Shaping a nanobody against a DUF2493 domain-containing protein

The starting design is a 115-residue nanobody that sits against a mostly helical face of its target, a DUF2493 domain-containing protein. All structures and binding effects here come from calculation rather than experiment.

Target: MTGPYRVLVTGSRDWPASNVVWAALNNARDEALITGRSLVVVHGVCPTGADAQARDWCLTANGFVNGVTEEHHPANWRINGRRAGFIRNAHMVYLGADLCLAFIRNGSRGASHTAGLAEQAGIPVRRWTT

Starting nanobody: QVQLQESGGGLVQAGGSLRLSCAASGSNVNKRFITWYRQAPGKQREWVATMVFIGTKIYASSVEGRFTLSRDNAKNTVYLQMNSLKPEDTAVYYCNLETKTGEYWGQGTQVTVSS

Here is the predicted structure of the unmutated complex.
Amino acid sequence: MTGPYRVLVTGSRDWPASNVVWAALNNARDEALITGRSLVVVHGVCPTGADAQARDWCLTANGFVNGVTEEHHPANWRINGRRAGFIRNAHMVYLGADLCLAFIRNGSRGASHTAGLAEQAGIPVRRWTT
Amino acid sequence: QVQLQESGGGLVQAGGSLRLSCAASGSNVNKRFITWYRQAPGKQREWVATMVFIGTKIYASSVEGRFTLSRDNAKNTVYLQMNSLKPEDTAVYYCNLETKTGEYWGQGTQVTVSS
Repeated sequence: MTGPYRVLVTGSRDWPASNVVWAALNNARDEALITGRSLVVVHGVCPTGADAQARDWCLTANGFVNGVTEEHHPANWRINGRRAGFIRNAHMVYLGADLCLAFIRNGSRGASHTAGLAEQAGIPVRRWTT
Repeated sequence: QVQLQESGGGLVQAGGSLRLSCAASGSNVNKRFITWYRQAPGKQREWVATMVFIGTKIYASSVEGRFTLSRDNAKNTVYLQMNSLKPEDTAVYYCNLETKTGEYWGQGTQVTVSS
């Protein structure tokens, strides 16, 4: 018995193309529905870029179709300082996901690192680069 | 059941070194999040260093360059090597191990750095 279909979103804080993020999430939702699973979108709650665009998608989707939830993983900048983003990203991968969607602008180190961690953990990764 | 035992604390003069150990039972230390925290009397608990599940080591800025994490999988133990110790490093040091299902703490080991 499998739980919700968990999709990890990682991406550059300056990722420009929200339509790309939304298309990828639409596809992931279709995959969850085909398997009879609800969709959980896992992200780091960055106020810009792919995280913000994914959050906007989730809010819109819940307005029209139930079955999408978010799992938020904010970085603890007060506790972990400058490394908080990396620690938070590694934690999200550690908890596991069925799929990772990575939106990488100009070789962003944060998003690239998270995608690499996901691969090492055996999570399927789909990448978009600009 | 997961248990953690810290050891290696003690009294040391400023500039000295100590090596803390966190020995685990009931879970291996490989591919886990292992974190050291410290807490001085009357202060909030402070993050010191983390070894993430793939072995990458991250340090608080206050200890970077002076403290080093390592792991011995055969002994199921994580170490914190503390060099160039300062009086402000005085605290009880706690080891934390996170699995996918739970979080576990040791009882702490006292480090006292005299000037």

Residues are numbered sequentially along each chain, not by an antibody scheme. The nanobody's F33, in CDR1, rests on the target's A90, H91 and Y94. From CDR2, V52 meets the target's A90, F53 covers V93 and Y94, I54 reaches L117, T56 touches F86, and I58 lies across R83, F86 and I87. In CDR3, E98 hydrogen-bonds to the target's H91 and, through backbone, to Y94, which K100 also touches. The framework's W47 leans on the target's I79, N80, R83 and I87, and its E64 forms a salt bridge with R83. Every swap below is in the nanobody, made on the best design so far.

What does F33L do in CDR1? The mutant is a poorer predicted binder. Phenylalanine lay against the target's A90, H91 and Y94, whereas with leucine no reliable placement emerges. Leucine is hydrophobic too, but probably lacks the broad face to cover this patch.

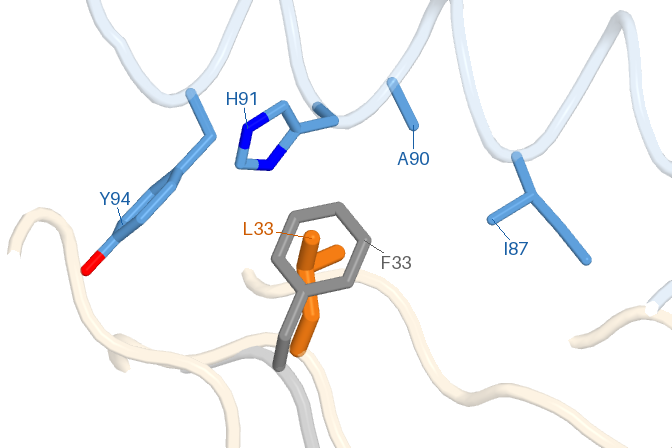
F33L beside the target's I87, A90, H91 and Y94, with the old side chain gray, the new one orange and target residues blue. Each close-up shows one of several predicted models, with close polar atoms joined by dashes; the text follows the consensus of the predictions, so the two can differ.

How do F53E and T56V fare together in CDR2? Computed binding goes down. F53 covered the target's V93 and Y94, T56 touched F86, and the mutant's position is now uncertain. A charge on a greasy patch is a plausible cost, though the swaps cannot be separated.

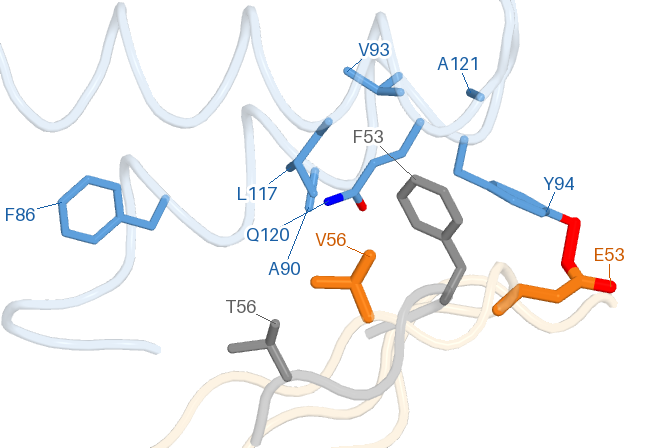
F53E and T56V with the target's F86, V93, Y94 and L117.

What about F33P with T99Q in CDR3? This pair is predicted to diminish binding, and no dependable complex forms. T99 only grazed the target's Y94, so suspicion falls more on proline, which removes the aromatic ring and constrains the backbone.

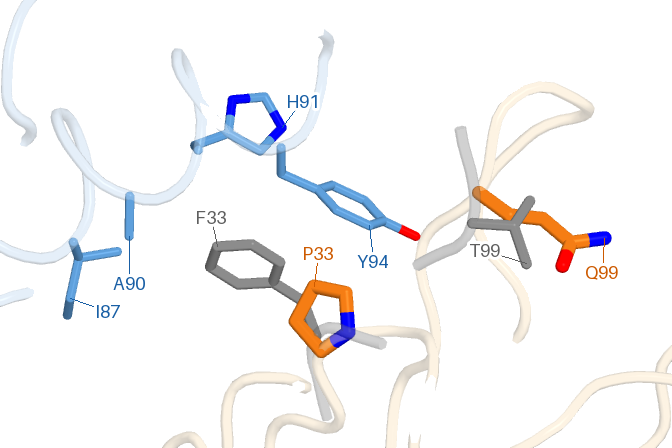
F33P and T99Q, overlaid on the earlier design's pose, near the target's A90, H91 and Y94.

Suppose we combine F33N and V52G? The mutant scores below the starting design in predicted binding. Both old side chains touched the target's A90, and the mutant finds no convincing fit. A small polar amide and a glycine presumably leave that nonpolar spot poorly covered.

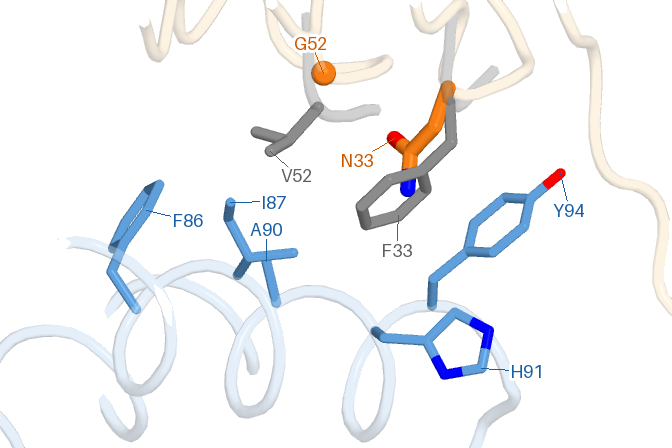
F33N and V52G, overlaid on the earlier design's pose, near the target's F86, A90, H91 and Y94.

What happens with K31G and F33W, both in CDR1? Computed binding goes up sharply, and both swaps are carried forward. Position 31 skims the target's Y94 before and after. Tryptophan keeps A90, H91 and Y94 and extends to I87, although the nanobody's W47, V52 and K100 lose their hold on R83, A90 and Y94 respectively. The larger ring is an appealing explanation, but this mutant alone cannot divide the credit.

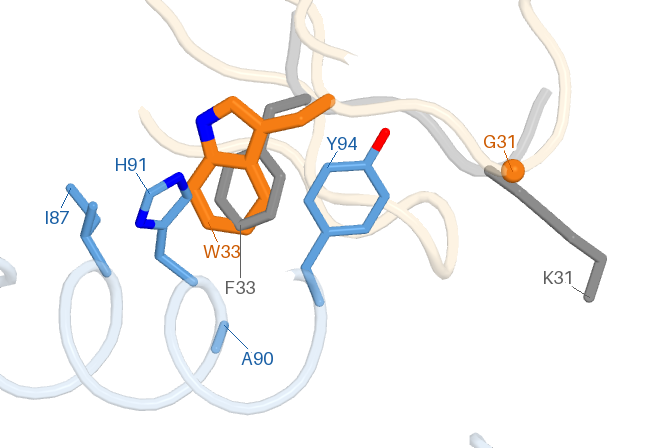
F33W and K31G with the target's I87, A90, H91 and Y94.

How does the design respond to E98G in CDR3? It becomes a much poorer predicted binder. Glutamate lay against the target's H91 and hydrogen-bonded to it, with a backbone bond to Y94 besides. With glycine the docking is unreliable, which suggests that this side chain is a polar anchor, though a floppier loop could also contribute.

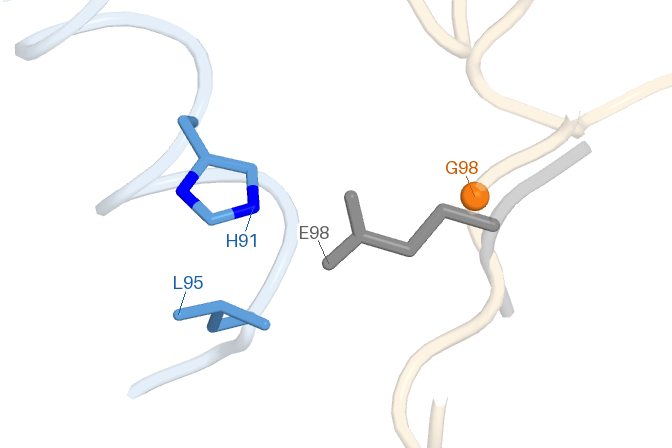
E98G beside the target's H91 and L95.

What of R32F in CDR1 with I54P in CDR2? Predicted binding falls steeply. R32 brushed the target's Y94 and I54 rested on L117, but the mutant cannot be placed with any certainty. Either the new ring or the rigid proline might disturb its loop.

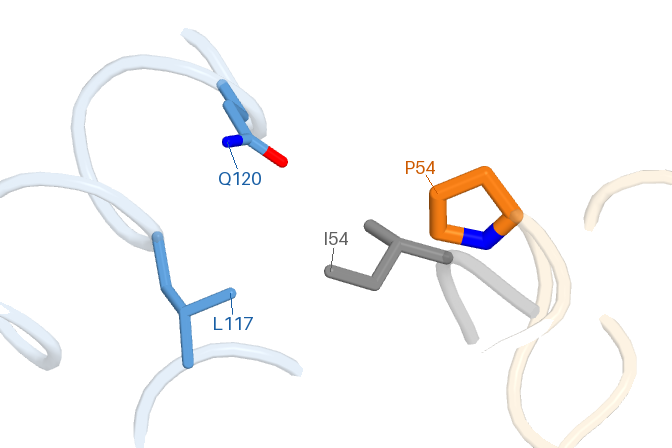
I54P, overlaid on the earlier design's pose, near the target's L117 and Q120.

Where do F53W and E98T take us? In computed binding, far below the best design so far. W53 keeps the target's V93 and Y94 and adds A90, while T98 retains the backbone bond to Y94 but loses H91 entirely. The nanobody's I54 and T56 come away from L117 and F86, even as its Q44 and E64 gain polar links to R78 and R83. Threonine is probably too short to reach H91, echoing E98G, though the bulkier ring may share the blame.

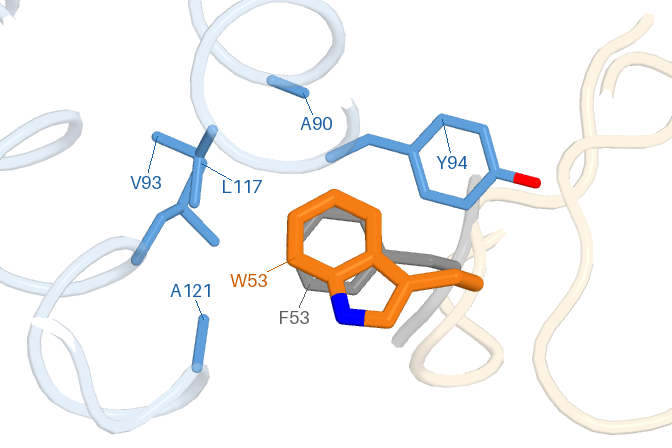
F53W with the target's A90, V93, Y94 and L117.

And R32P by itself? This swap is predicted to diminish binding greatly. Old and new residues alike only graze the target's Y94. Elsewhere the nanobody's W47 loses I79, while F53 gains A121, and Y59 and E64 bond to R83. These contacts do not explain the drop; proline may strain the backbone next to W33.

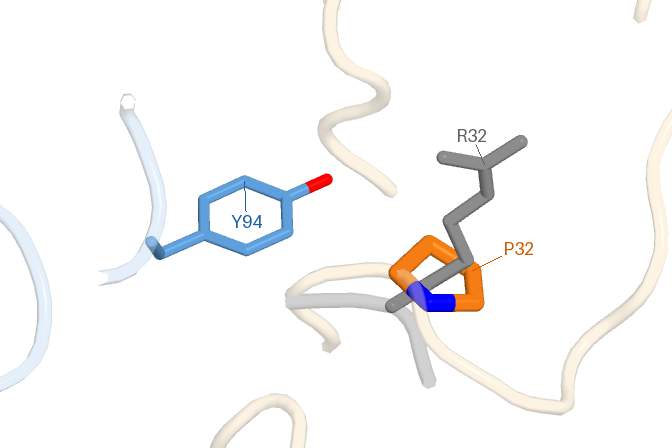
R32P beside the target's Y94.

What comes of G31I together with I54D? Computed binding is about unchanged, and neither swap is kept. I31 makes no lasting contact, and D54 merely skims the target's L117 and Q120, where isoleucine sat against L117. Meanwhile the nanobody's R32, W47 and V52 settle against Y94, R83 and A90 respectively. Unless opposing effects cancel, neither glycine at 31 nor a hydrophobe at 54 seems essential.

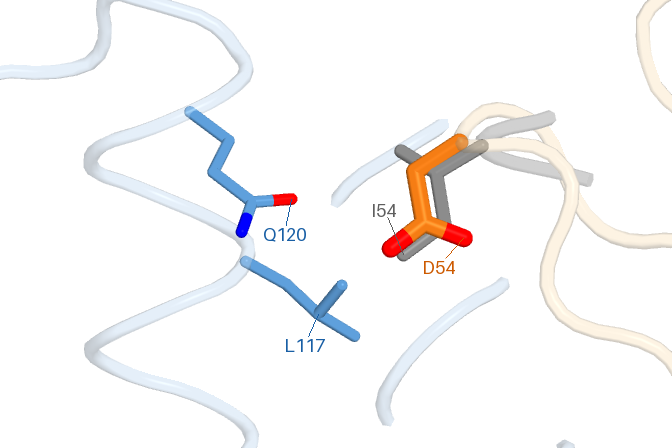
I54D with the target's L117 and Q120.

What does V52I do in CDR2? The mutant is a better predicted binder and becomes the best design so far. Valine hardly reached the target's F86, while isoleucine, one carbon larger, nestles against the ring. The nanobody's T56 gives up F86, and its E64 forms the salt bridge with R83. Closer hydrophobic packing is the likely benefit.

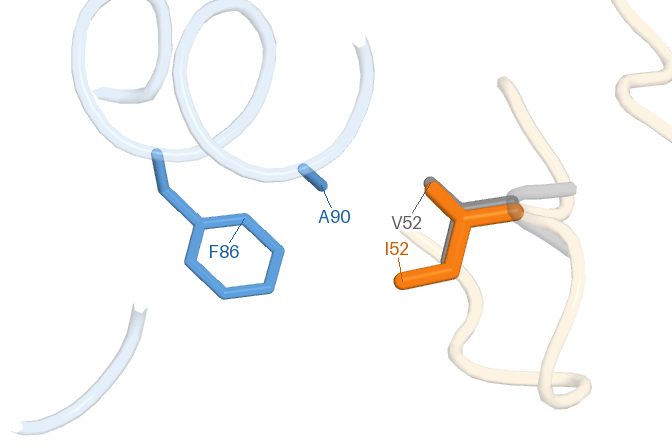
V52I beside the target's F86 and A90.

How about W33V with I54F? Computed binding goes down a long way, and the mutant has no trustworthy binding position. W33 spanned the target's I87, A90, H91 and Y94, and I54 touched L117. Valine could cover little of the tryptophan's patch, although phenylalanine at 54 might also crowd its surroundings.

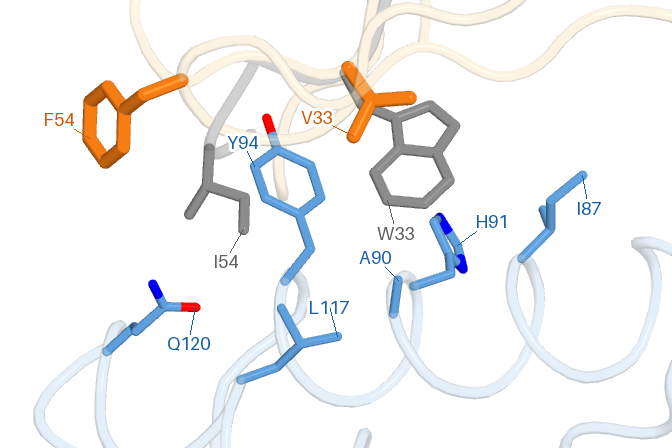
W33V and I54F, overlaid on the earlier design's pose, near the target's I87, H91, Y94 and L117.

What is the effect of K100R in CDR3? The mutant scores about level with the best design so far in predicted binding, so lysine stays. Lysine lightly brushed the target's Y94 and L95, whereas arginine hydrogen-bonds to the backbone of Y94. Such a bond may do little more than replace one to water.

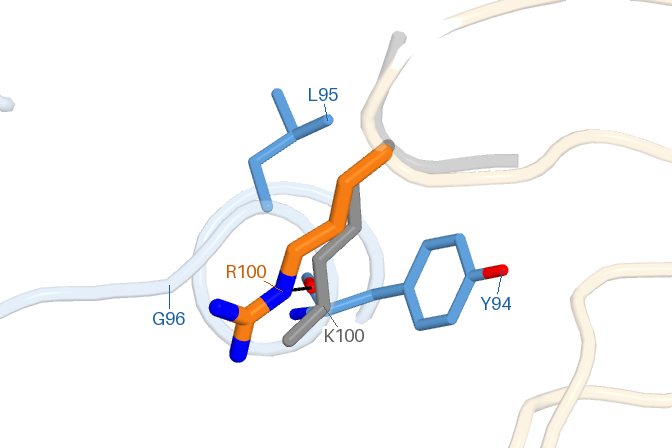
K100R with the target's Y94, L95 and G96.

Suppose CDR2 takes I52M and F53G? The result is a far poorer predicted binder, with no dependable fit. I52 lay against the target's F86, and F53 against V93 and Y94. Glycine strips away that ring and methionine is more flexible than isoleucine, so both may weaken the hydrophobic seam.

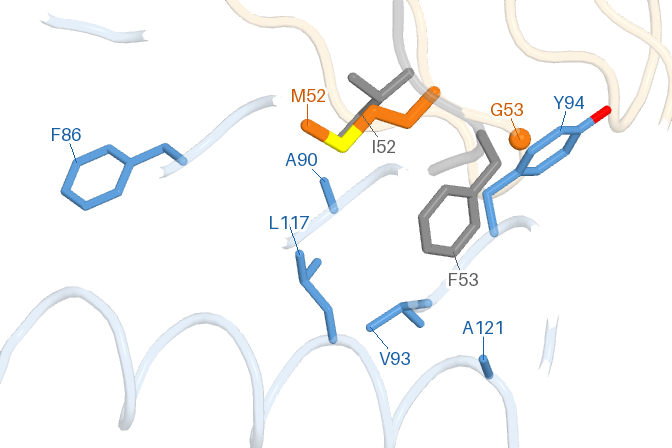
F53G and I52M with the target's F86, V93, Y94 and L117.

What does W33Y bring? Predicted binding drops heavily. Tryptophan stretched from the target's I87 to Y94, but with tyrosine the complex is uncertain. Being aromatic is apparently not enough: the ring is smaller, and its hydroxyl may lack a partner.

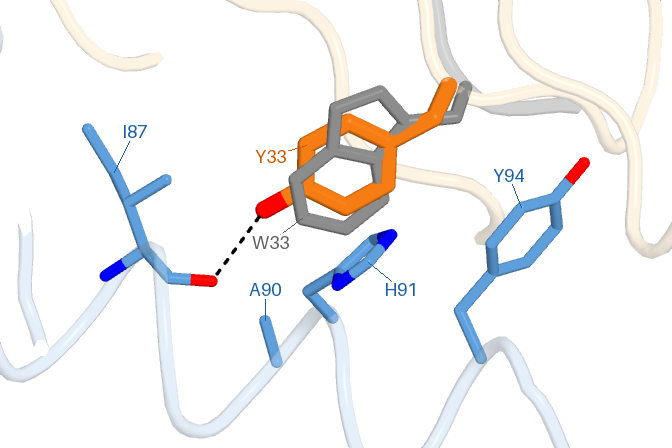
W33Y beside the target's I87, A90, H91 and Y94.

How do R32L and W33F perform together? They score far below the best design so far in computed binding. L32 presses against the target's Y94, which arginine only grazed, and the nanobody's W47, I52 and K100 gain contact with R83, A90 and Y94 respectively. Yet F33, while keeping A90, H91 and Y94, falls short of I87. That fits the idea that tryptophan's reach matters, though R32L could carry its own cost.

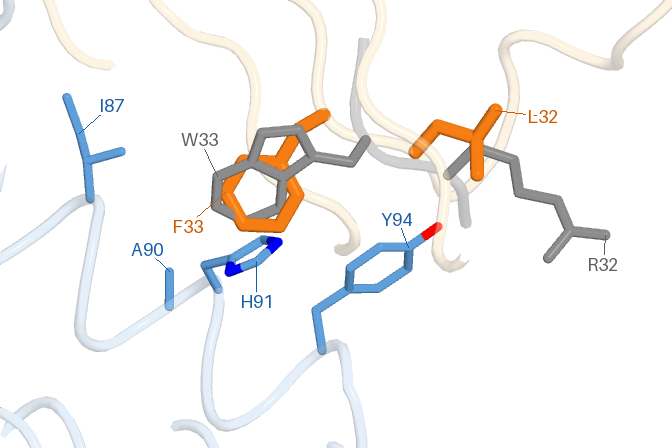
W33F and R32L with the target's I87, A90, H91 and Y94.

And W33L alone? Computed binding goes down sharply, and the nanobody can no longer be placed reliably. Leucine presumably cannot replace tryptophan's flat surface across the target's I87, A90, H91 and Y94, much as it could not stand in for phenylalanine earlier.

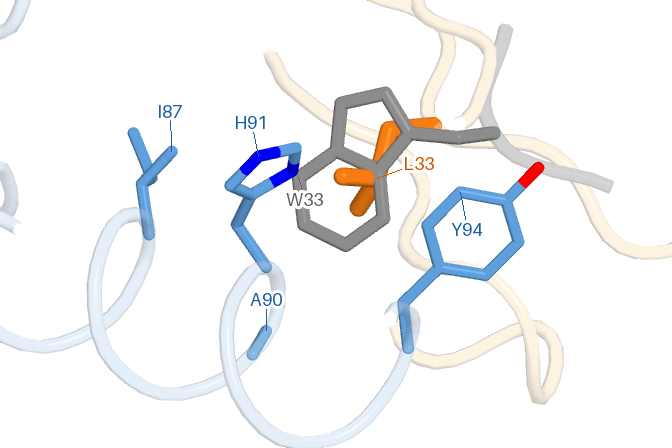
W33L beside the target's I87, A90, H91 and Y94.

What happens when I54T accompanies K100R? The pair is predicted to boost binding, and both swaps are kept. Threonine only skims the target's L117 and Q120, where isoleucine rested on L117. Arginine again hydrogen-bonds to the backbone of Y94, and now also lies against L95. Since K100R alone made little difference, the gain seems to need I54T, by itself or in combination. A small polar residue may suit this edge, but its contacts do not show why.

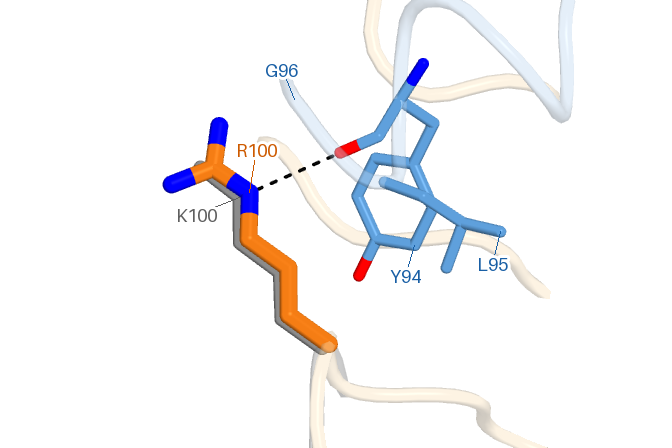
K100R with the target's Y94, L95 and G96.

That mutant is the best design overall. It carries K31G, F33W, V52I, I54T and K100R, has a confidently modelled interface, and is a far better predicted binder than the start.

Final nanobody: QVQLQESGGGLVQAGGSLRLSCAASGSNVNGRWITWYRQAPGKQREWVATMIFTGTKIYASSVEGRFTLSRDNAKNTVYLQMNSLKPEDTAVYYCNLETRTGEYWGQGTQVTVSS

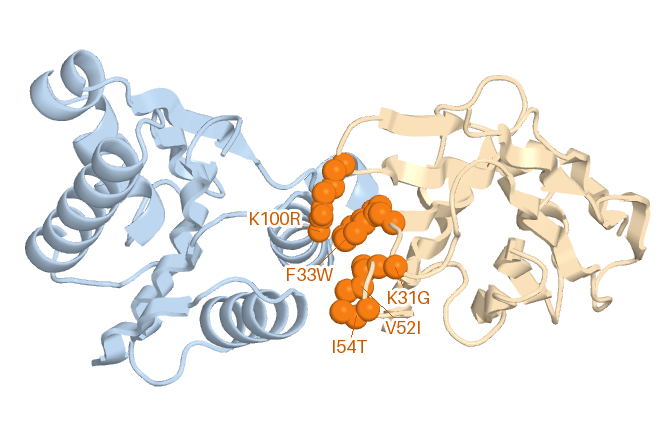
The whole final complex, with the target pale blue, the nanobody pale orange and the side chains that differ from the start as orange spheres.

So what does this target want from a binder? The predictions favor broad hydrophobic coverage of its helical face: tryptophan at the nanobody's position 33 across the target's I87, A90, H91 and Y94, isoleucine at 52 against F86, and phenylalanine at 53 over V93, Y94 and L117, though 53 was never changed alone. They also favor glutamate at 98 to hydrogen-bond with the target's H91, and threonine at 54 together with arginine at 100, which meets Y94 and L95. The nanobody's W47 and I58 cover the target's R83 and I87, while its Q44 bonds to R78 and its Y59 and E64 to R83, although none of these positions was varied. The predictions argue against anything smaller than tryptophan at 33, a shortened side chain at 98 and proline at 32, and, more tentatively, against giving up the ring at 53.